# Side-chain replacements in an antibody Fv against a putative 3-methyladenine DNA glycosylase

The target, a bacterial putative 3-methyladenine DNA glycosylase: MAAIRRTDLARSASVVAPWLLNKLLVSTVDGRTVAGRIAEVEAYEQDDPASHTFGGRTARNEVMFGRAGHLYVYLSYGIHFCANVVTGPEGSGEAVLIRSVAIESGLDDAAARRGDRPRRELSNGPGKLCQAFGVGLPHDGADLLAGGPVRLLDDGVAPPPHPLVGPRIGISKGVDTPWRFRVPAEGPTT

The starting Fv, numbered sequentially along VH and along VL: VH: EVQLVESGGGLVQPGGSLRLSCAASGFTFSDYAMHWVRQATGKGLEWVSGINLEGDAYYPDSVKGRFTISRENAKNSLYLQMNSLRAGDTAVYYCARMYMFQRYEAFGFDVWGQGTTVTVSS VL: DIQMTQSPSTLSASVGDRVTITCRASQSIRDYLAWYQQKPGKAPKLLIYKASTLFSGVPSRFSGSGSGTEFTLTISSLQPDDFATYYCKQDYDQTTFGQGTKVEIK

The predicted pose of the binder on its target:
Amino acid sequence: MAAIRRTDLARSASVVAPWLLNKLLVSTVDGRTVAGRIAEVEAYEQDDPASHTFGGRTARNEVMFGRAGHLYVYLSYGIHFCANVVTGPEGSGEAVLIRSVAIESGLDDAAARRGDRPRRELSNGPGKLCQAFGVGLPHDGADLLAGGPVRLLDDGVAPPPHPLVGPRIGISKGVDTPWRFRVPAEGPTT
Amino acid sequence: EVQLVESGGGLVQPGGSLRLSCAASGFTFSDYAMHWVRQATGKGLEWVSGINLEGDAYYPDSVKGRFTISRENAKNSLYLQMNSLRAGDTAVYYCARMYMFQRYEAFGFDVWGQGTTVTVSS
Amino acid sequence: DIQMTQSPSTLSASVGDRVTITCRASQSIRDYLAWYQQKPGKAPKLLIYKASTLFSGVPSRFSGSGSGTEFTLTISSLQPDDFATYYCKQDYDQTTFGQGTKVEIK
Repeated sequence: MAAIRRTDLARSASVVAPWLLNKLLVSTVDGRTVAGRIAEVEAYEQDDPASHTFGGRTARNEVMFGRAGHLYVYLSYGIHFCANVVTGPEGSGEAVLIRSVAIESGLDDAAARRGDRPRRELSNGPGKLCQAFGVGLPHDGADLLAGGPVRLLDDGVAPPPHPLVGPRIGISKGVDTPWRFRVPAEGPTT
Repeated sequence: EVQLVESGGGLVQPGGSLRLSCAASGFTFSDYAMHWVRQATGKGLEWVSGINLEGDAYYPDSVKGRFTISRENAKNSLYLQMNSLRAGDTAVYYCARMYMFQRYEAFGFDVWGQGTTVTVSS
Repeated sequence: DIQMTQSPSTLSASVGDRVTITCRASQSIRDYLAWYQQKPGKAPKLLIYKASTLFSGVPSRFSGSGSGTEFTLTISSLQPDDFATYYCKQDYDQTTFGQGTKVEIK
């Protein structure tokens, strides 16, 4: 198990995003371990009109301007949470949204949080994975590299060399920017 | 004029099912997260379901497994399928639109319907 | 669940009075709080969001304050149109409403 370095994450969001594919997200929230591989991500940079930081620093987005490797969590639609890995140098408002995780362990705990939805629906969306992993606003600002209840780990599984690339989902500006990255559905090494 | 109109309420026996509808007009329905909120006579408000732009649905424990929210963007319509109804589900059910500035600046329910009454009684 | 407790449950006031309603959260909700007004037989109306930001079209006599666990809705000079029930709502973790505060004519 190689340690993810903060310098790996301190690069621009559009570079870090595809690199995060196949990294492990691990939660021990409420004493329940749920772990899985990041399967879909989106990049947001400060000069991007779809980014929360395009209009500058606010109380709700301040975490995005902090050190790389911290978690930025926000309430979406008044319904669910979205979790983002902060990227770029400190002072730059950049992050990678985690949109989908393929759960590898802790399926029973994830299912219980998700109201016993089928396995395929546990974590195939940003709000779904936050619910499955027990991630919410109390985890906003958590350091993913400091051994806390939400962690980002590398077990040596490489990012796909040719991820699926396309436009981002659920945005009204910057709609053509191709900063959504996905693990291909049936890669030979997965 | 921005408008939400609920329908489908009525009298139903415990254990029964009912489907509520909400017709939206005067705005681009597919751009908004939509919710159901209920209120029993003389009681406070209770959130009972929400659905995002991608169709992902969320529920509190009180209705989880019994209620299903859905939307048909082509018909500007929101639905609530209610199964295994109990006396405690008796309420006025409101359709509500979430006011948002950006996808993370969800502020509150700015447009509500007038509600449809569900009565669960033997 | 985050519990939202309003006080008082009922208050009697006269036109022109300054009215203050308190909402307390069982844990910090930062500024994830909104206020609603509801008249009998009507749907609620949004008054204030983000604890203190006035929603468009709401009269300036309404104001909100607070953060963390304690929040206040103030009506600086009560008008006849303001006799209603008021609810706070948190969105910090799975939306919940306070039980309501009824403002009645004295």

However plausible they seem, the structures and binding effects described here were computed, not measured.

## Phenylalanine at VH 58

The mutant with phenylalanine in place of VH Tyr58, in CDR-H2, ranked better and became the parent sequence. Tyrosine had rested against target Ile79, His80 and Gly127 and hydrogen-bonded to the backbone of Lys128. Phenylalanine kept the ring contacts and met Lys128 through packing instead, which suggests that the ring mattered more than its hydroxyl. Elsewhere, VH Lys64 gained a hydrogen bond to the backbone of target Arg113.

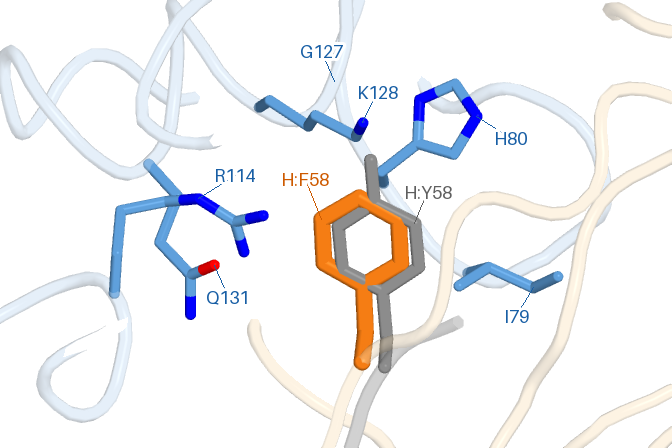
Phenylalanine (orange) in place of VH Tyr58 (gray), with target residues including Ile79, His80, Gly127 and Lys128 (blue). These views use one predicted model apiece and draw its polar contacts as dashes; the text goes by what most predictions agree on, which may be fewer bonds.

## Lysine at VH 51, threonine at VL 32

With lysine in place of VH Ile51 and threonine in place of VL Tyr32, the mutant ranked far worse. Either residue at VH 51 only grazed target Ile79. In CDR-L1, however, tyrosine had spanned target Arg60, Leu75 and Leu137, whereas the short threonine just reached Arg60. That loss is the likelier cause, although the replacements were not separated.

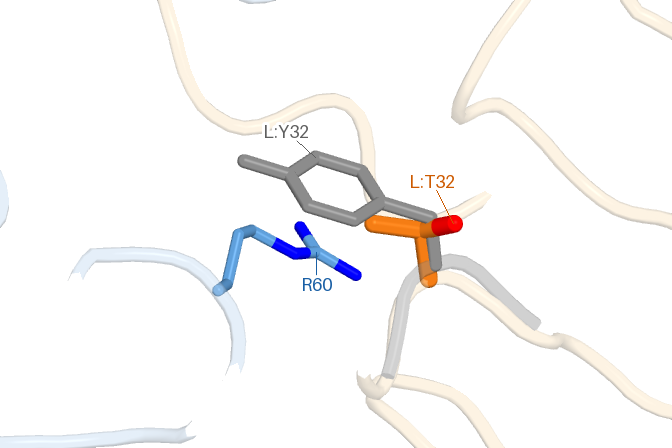
Threonine in place of VL Tyr32 near target Arg60, with the old binder laid onto the new pose.

## Proline at VH 53, glutamine at VL 91, serine at VL 93

Proline in place of VH Leu53, glutamine in place of VL Asp91 and serine in place of VL Asp93 together ranked better, and all were carried forward. Their contacts were essentially unchanged: VH 53 lay against target Tyr77, VL 91 lay against Leu75, and VL 93 brushed Phe81. Proline may have stiffened CDR-H2, and neutral side chains in CDR-L3 may have suited the nonpolar neighbors, but no single replacement can be credited.

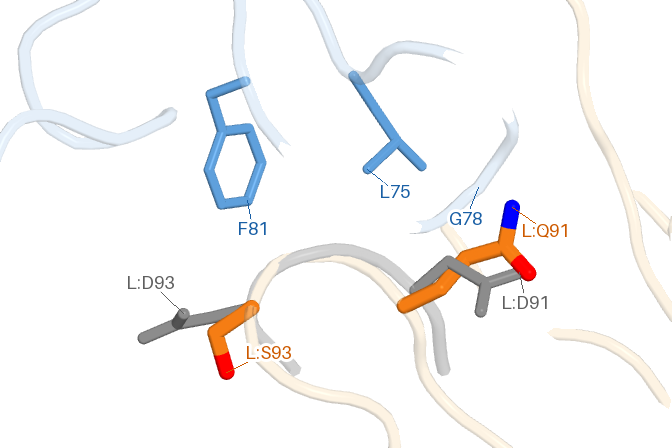
Glutamine and serine in place of VL Asp91 and Asp93, with target Leu75, Gly78 and Phe81.

## Leucine at VH 50

Leucine in place of VH Gly50 ranked far worse than the parent sequence. Glycine had sat at the edge of contact with target Ile79, and the mutant could not be placed reliably on the target. There was probably too little room for a bulky side chain.

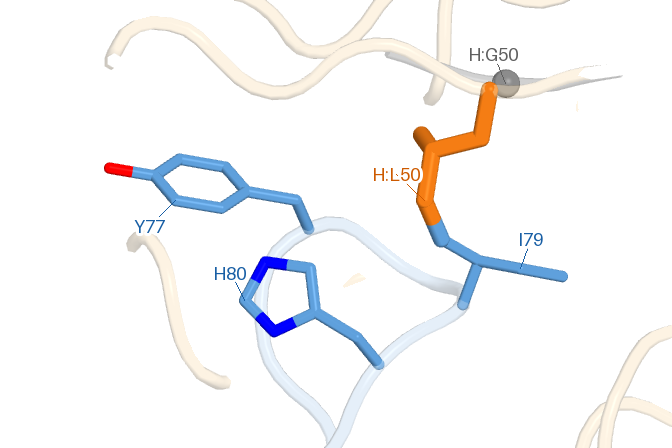
Leucine in place of VH Gly50, with target Tyr77, Ile79 and His80.

## Aspartate at VH 107, glutamate at VH 108

A mutant carrying aspartate in place of VH Phe107 and glutamate in place of VH Gly108, both in CDR-H3, ranked better and became the parent sequence. Phenylalanine had only skimmed target Arg60. Aspartate lay against target Tyr77 and hydrogen-bonded to the backbone of Tyr77 and Gly78, a natural role for a carboxylate facing a loop. VH Glu105 also gained a hydrogen bond to target Thr58. Position 108 made no lasting contact before or after, so the aspartate seems the likelier contributor, though it was not tested alone.

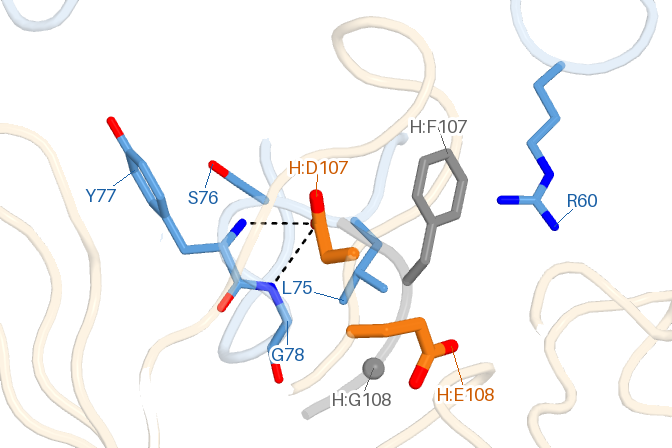
Aspartate and glutamate in place of VH Phe107 and Gly108, with target Arg60, Tyr77 and Gly78.

## Tyrosine at VH 54

Tyrosine in place of VH Glu54 left the ranking about the same and was not kept. Glutamate had formed a salt bridge with target Arg99 and touched Ile169. Tyrosine gave up the salt bridge, kept Ile169 and added Tyr77, so the extra packing apparently offset the lost charge pair.

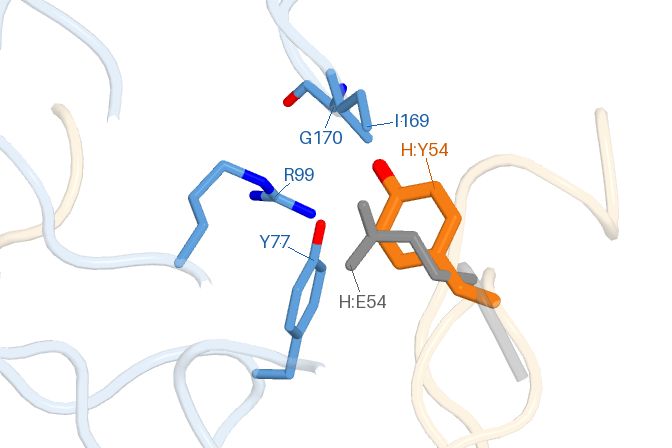
Tyrosine in place of VH Glu54, with target Tyr77, Arg99 and Ile169.

## Aspartate at VH 103, leucine at VH 104, serine at VL 92

The mutant with aspartate in place of VH Arg103, leucine in place of VH Tyr104 and serine in place of VL Tyr92 ranked worse. Arg103 had hydrogen-bonded to the backbone of target Pro49 and Tyr104 had leaned on His52, but neither successor held a contact. VL Tyr92 had covered target Leu137 and Pro138, while serine only grazed Leu75, Phe81 and Leu137. Any of these losses could have contributed.

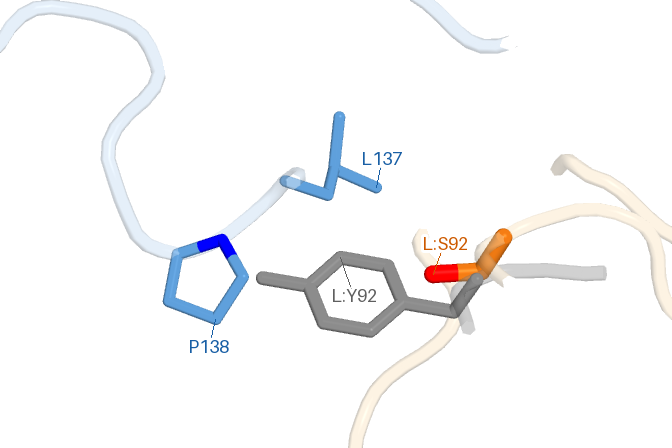
Serine in place of VL Tyr92, with target Leu137 and Pro138.

## Aspartate at VH 58, leucine at VL 32

Combining aspartate in place of VH Phe58 with leucine in place of VL Tyr32 gave a mutant that ranked far worse. Phenylalanine had contacted target Ile79, His80, Gly127, Lys128 and Gln131, of which the small, charged aspartate kept only Ile79. Leucine retained target Arg60 but lost Leu75 and Leu137. The Fv shifted, and the salt bridges from VH Glu54 and Asp56 to target Arg99 and Lys128 broke. The rings may have helped hold the Fv in position.

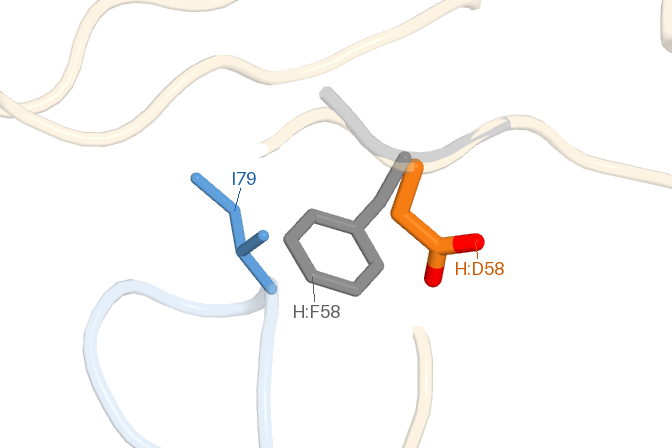
Aspartate in place of VH Phe58 near target Ile79, with the old binder laid onto the new pose.

## Lysine at VL 92

On its own, lysine in place of VL Tyr92 ranked worse. It still reached target Leu137 but no longer Pro138. VL Tyr32 also came away from target Leu75 and Leu137, and VL Arg30 lost its salt bridge to Asp140. A flexible, charged chain was presumably a poor substitute for a flat ring on this nonpolar patch.

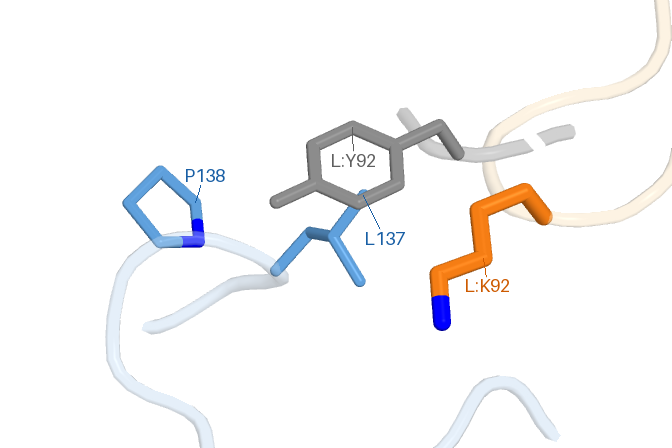
Lysine in place of VL Tyr92, with target Leu137 and Pro138.

## Phenylalanine at VH 104

Phenylalanine in place of VH Tyr104 ranked about level with the parent sequence, which was retained. Both rings lay against target His52, so the hydroxyl appeared dispensable.

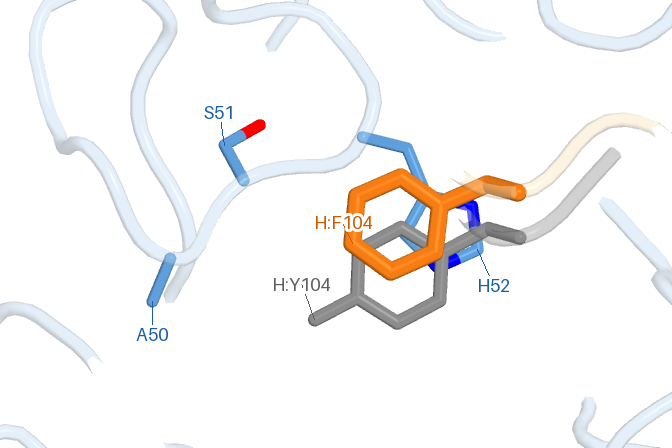
Phenylalanine in place of VH Tyr104, with target Ala50, Ser51 and His52.

## Tryptophan at VL 50

The mutant with tryptophan in place of VL Lys50, in CDR-L2, ranked worse. Lysine had rested against target Arg60 despite their like charges, and tryptophan kept the contact without the repulsion. VL Tyr32, however, lost touch with target Leu75. The large indole may have disturbed that tyrosine enough to outweigh any electrostatic relief.

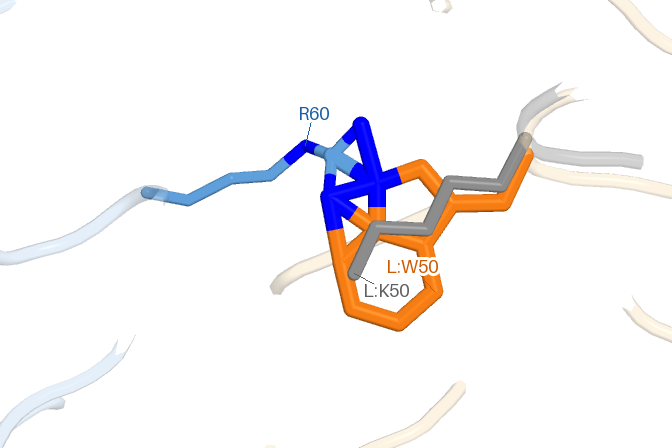
Tryptophan in place of VL Lys50, beside target Arg60.

## Leucine at VL 32

Leucine in place of VL Tyr32, this time alone, ranked far worse. Where tyrosine had bridged target Arg60, Leu75 and Leu137, leucine made only a glancing contact with Leu137. VH Glu105 also lost its backbone hydrogen bond to target Arg60, and VL Arg30 its salt bridge to Asp140. Hydrophobicity alone did not seem to replace the ring's reach. This replacement could by itself account for the earlier result with aspartate at VH 58, leaving the aspartate's share unknown.

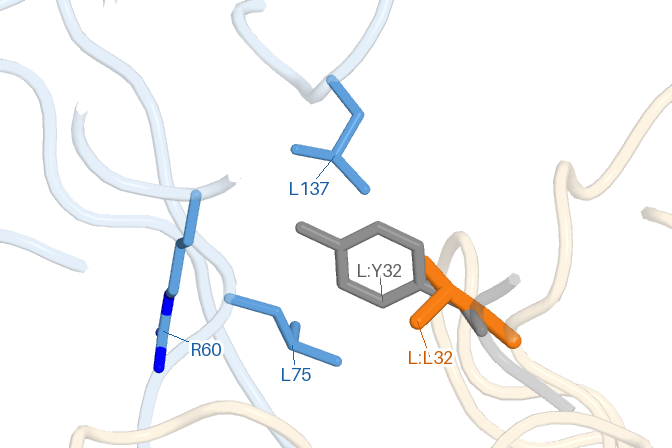
Leucine in place of VL Tyr32, with target Arg60, Leu75 and Leu137.

## Phenylalanine at VH 53

With phenylalanine in place of VH Pro53, the mutant ranked worse. It kept proline's contact with target Tyr77 and added Gly170, so the contacts do not explain the decline. The loop may have preferred a compact, rigid residue.

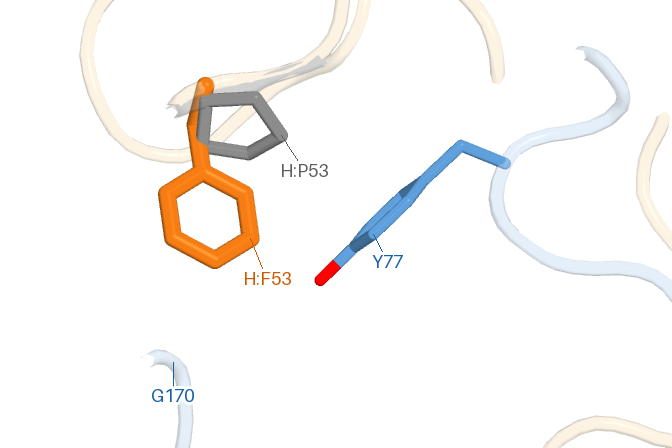
Phenylalanine in place of VH Pro53, with target Tyr77 and Gly170.

## Asparagine at VH 35, phenylalanine at VH 50

Asparagine in place of VH His35, together with phenylalanine in place of VH Gly50, ranked far worse. Histidine, in CDR-H1, had hydrogen-bonded to the backbone of target Tyr77 and touched Ile79, close to Gly50. No dependable arrangement of the mutant complex emerged. Crowding at VH 50 would fit the result with leucine there, but the asparagine's effect could not be separated.

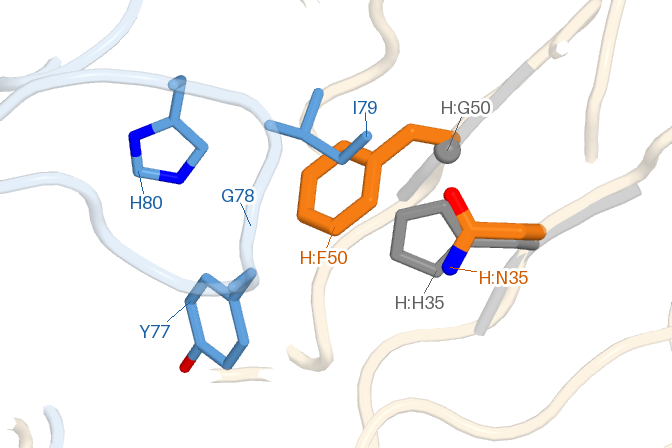
Asparagine and phenylalanine in place of VH His35 and Gly50, with target Tyr77, Gly78, Ile79 and His80.

## What the predictions favor

The best design carried VH Pro53, Phe58, Asp107 and Glu108 with VL Gln91 and Ser93. It ranked far better than the starting Fv, and its interface was predicted with confidence.

Its sequence: VH: EVQLVESGGGLVQPGGSLRLSCAASGFTFSDYAMHWVRQATGKGLEWVSGINPEGDAFYPDSVKGRFTISRENAKNSLYLQMNSLRAGDTAVYYCARMYMFQRYEADEFDVWGQGTTVTVSS VL: DIQMTQSPSTLSASVGDRVTITCRASQSIRDYLAWYQQKPGKAPKLLIYKASTLFSGVPSRFSGSGSGTEFTLTISSLQPDDFATYYCKQQYSQTTFGQGTKVEIK

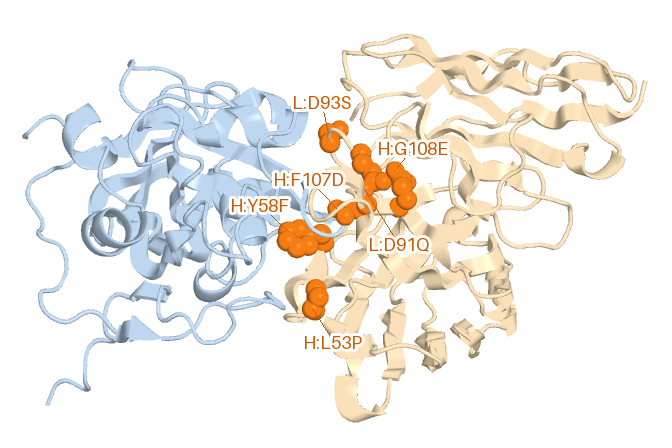
The final complex, with the target pale blue, the Fv pale orange and side chains that differ from the start as orange spheres.

The predictions favor a close fit around the target loop from Tyr77 to His80. In the best design, VH His35 and Asp107 hydrogen-bonded to its backbone, Pro53, Met98 and Met100 surrounded Tyr77, and Phe58 covered Ile79 and His80, with glycine leaving room at VH 50.

On the VL side, they favor tyrosine at 32, across target Arg60, Leu75 and Leu137, and at 92, over Leu137 and Pro138. Salt bridges from VH Asp56, VL Arg30 and VL Asp31 to target Lys128, Asp140 and Arg60, respectively, accompanied this packing but were not tested directly. VH 54 accepted glutamate or tyrosine, and VH 104 tyrosine or phenylalanine.

The predictions argue against bulk at VH 50, large aromatic rings at VH 53 and VL 50, and the loss of the ring at VL 92 or, especially, VL 32.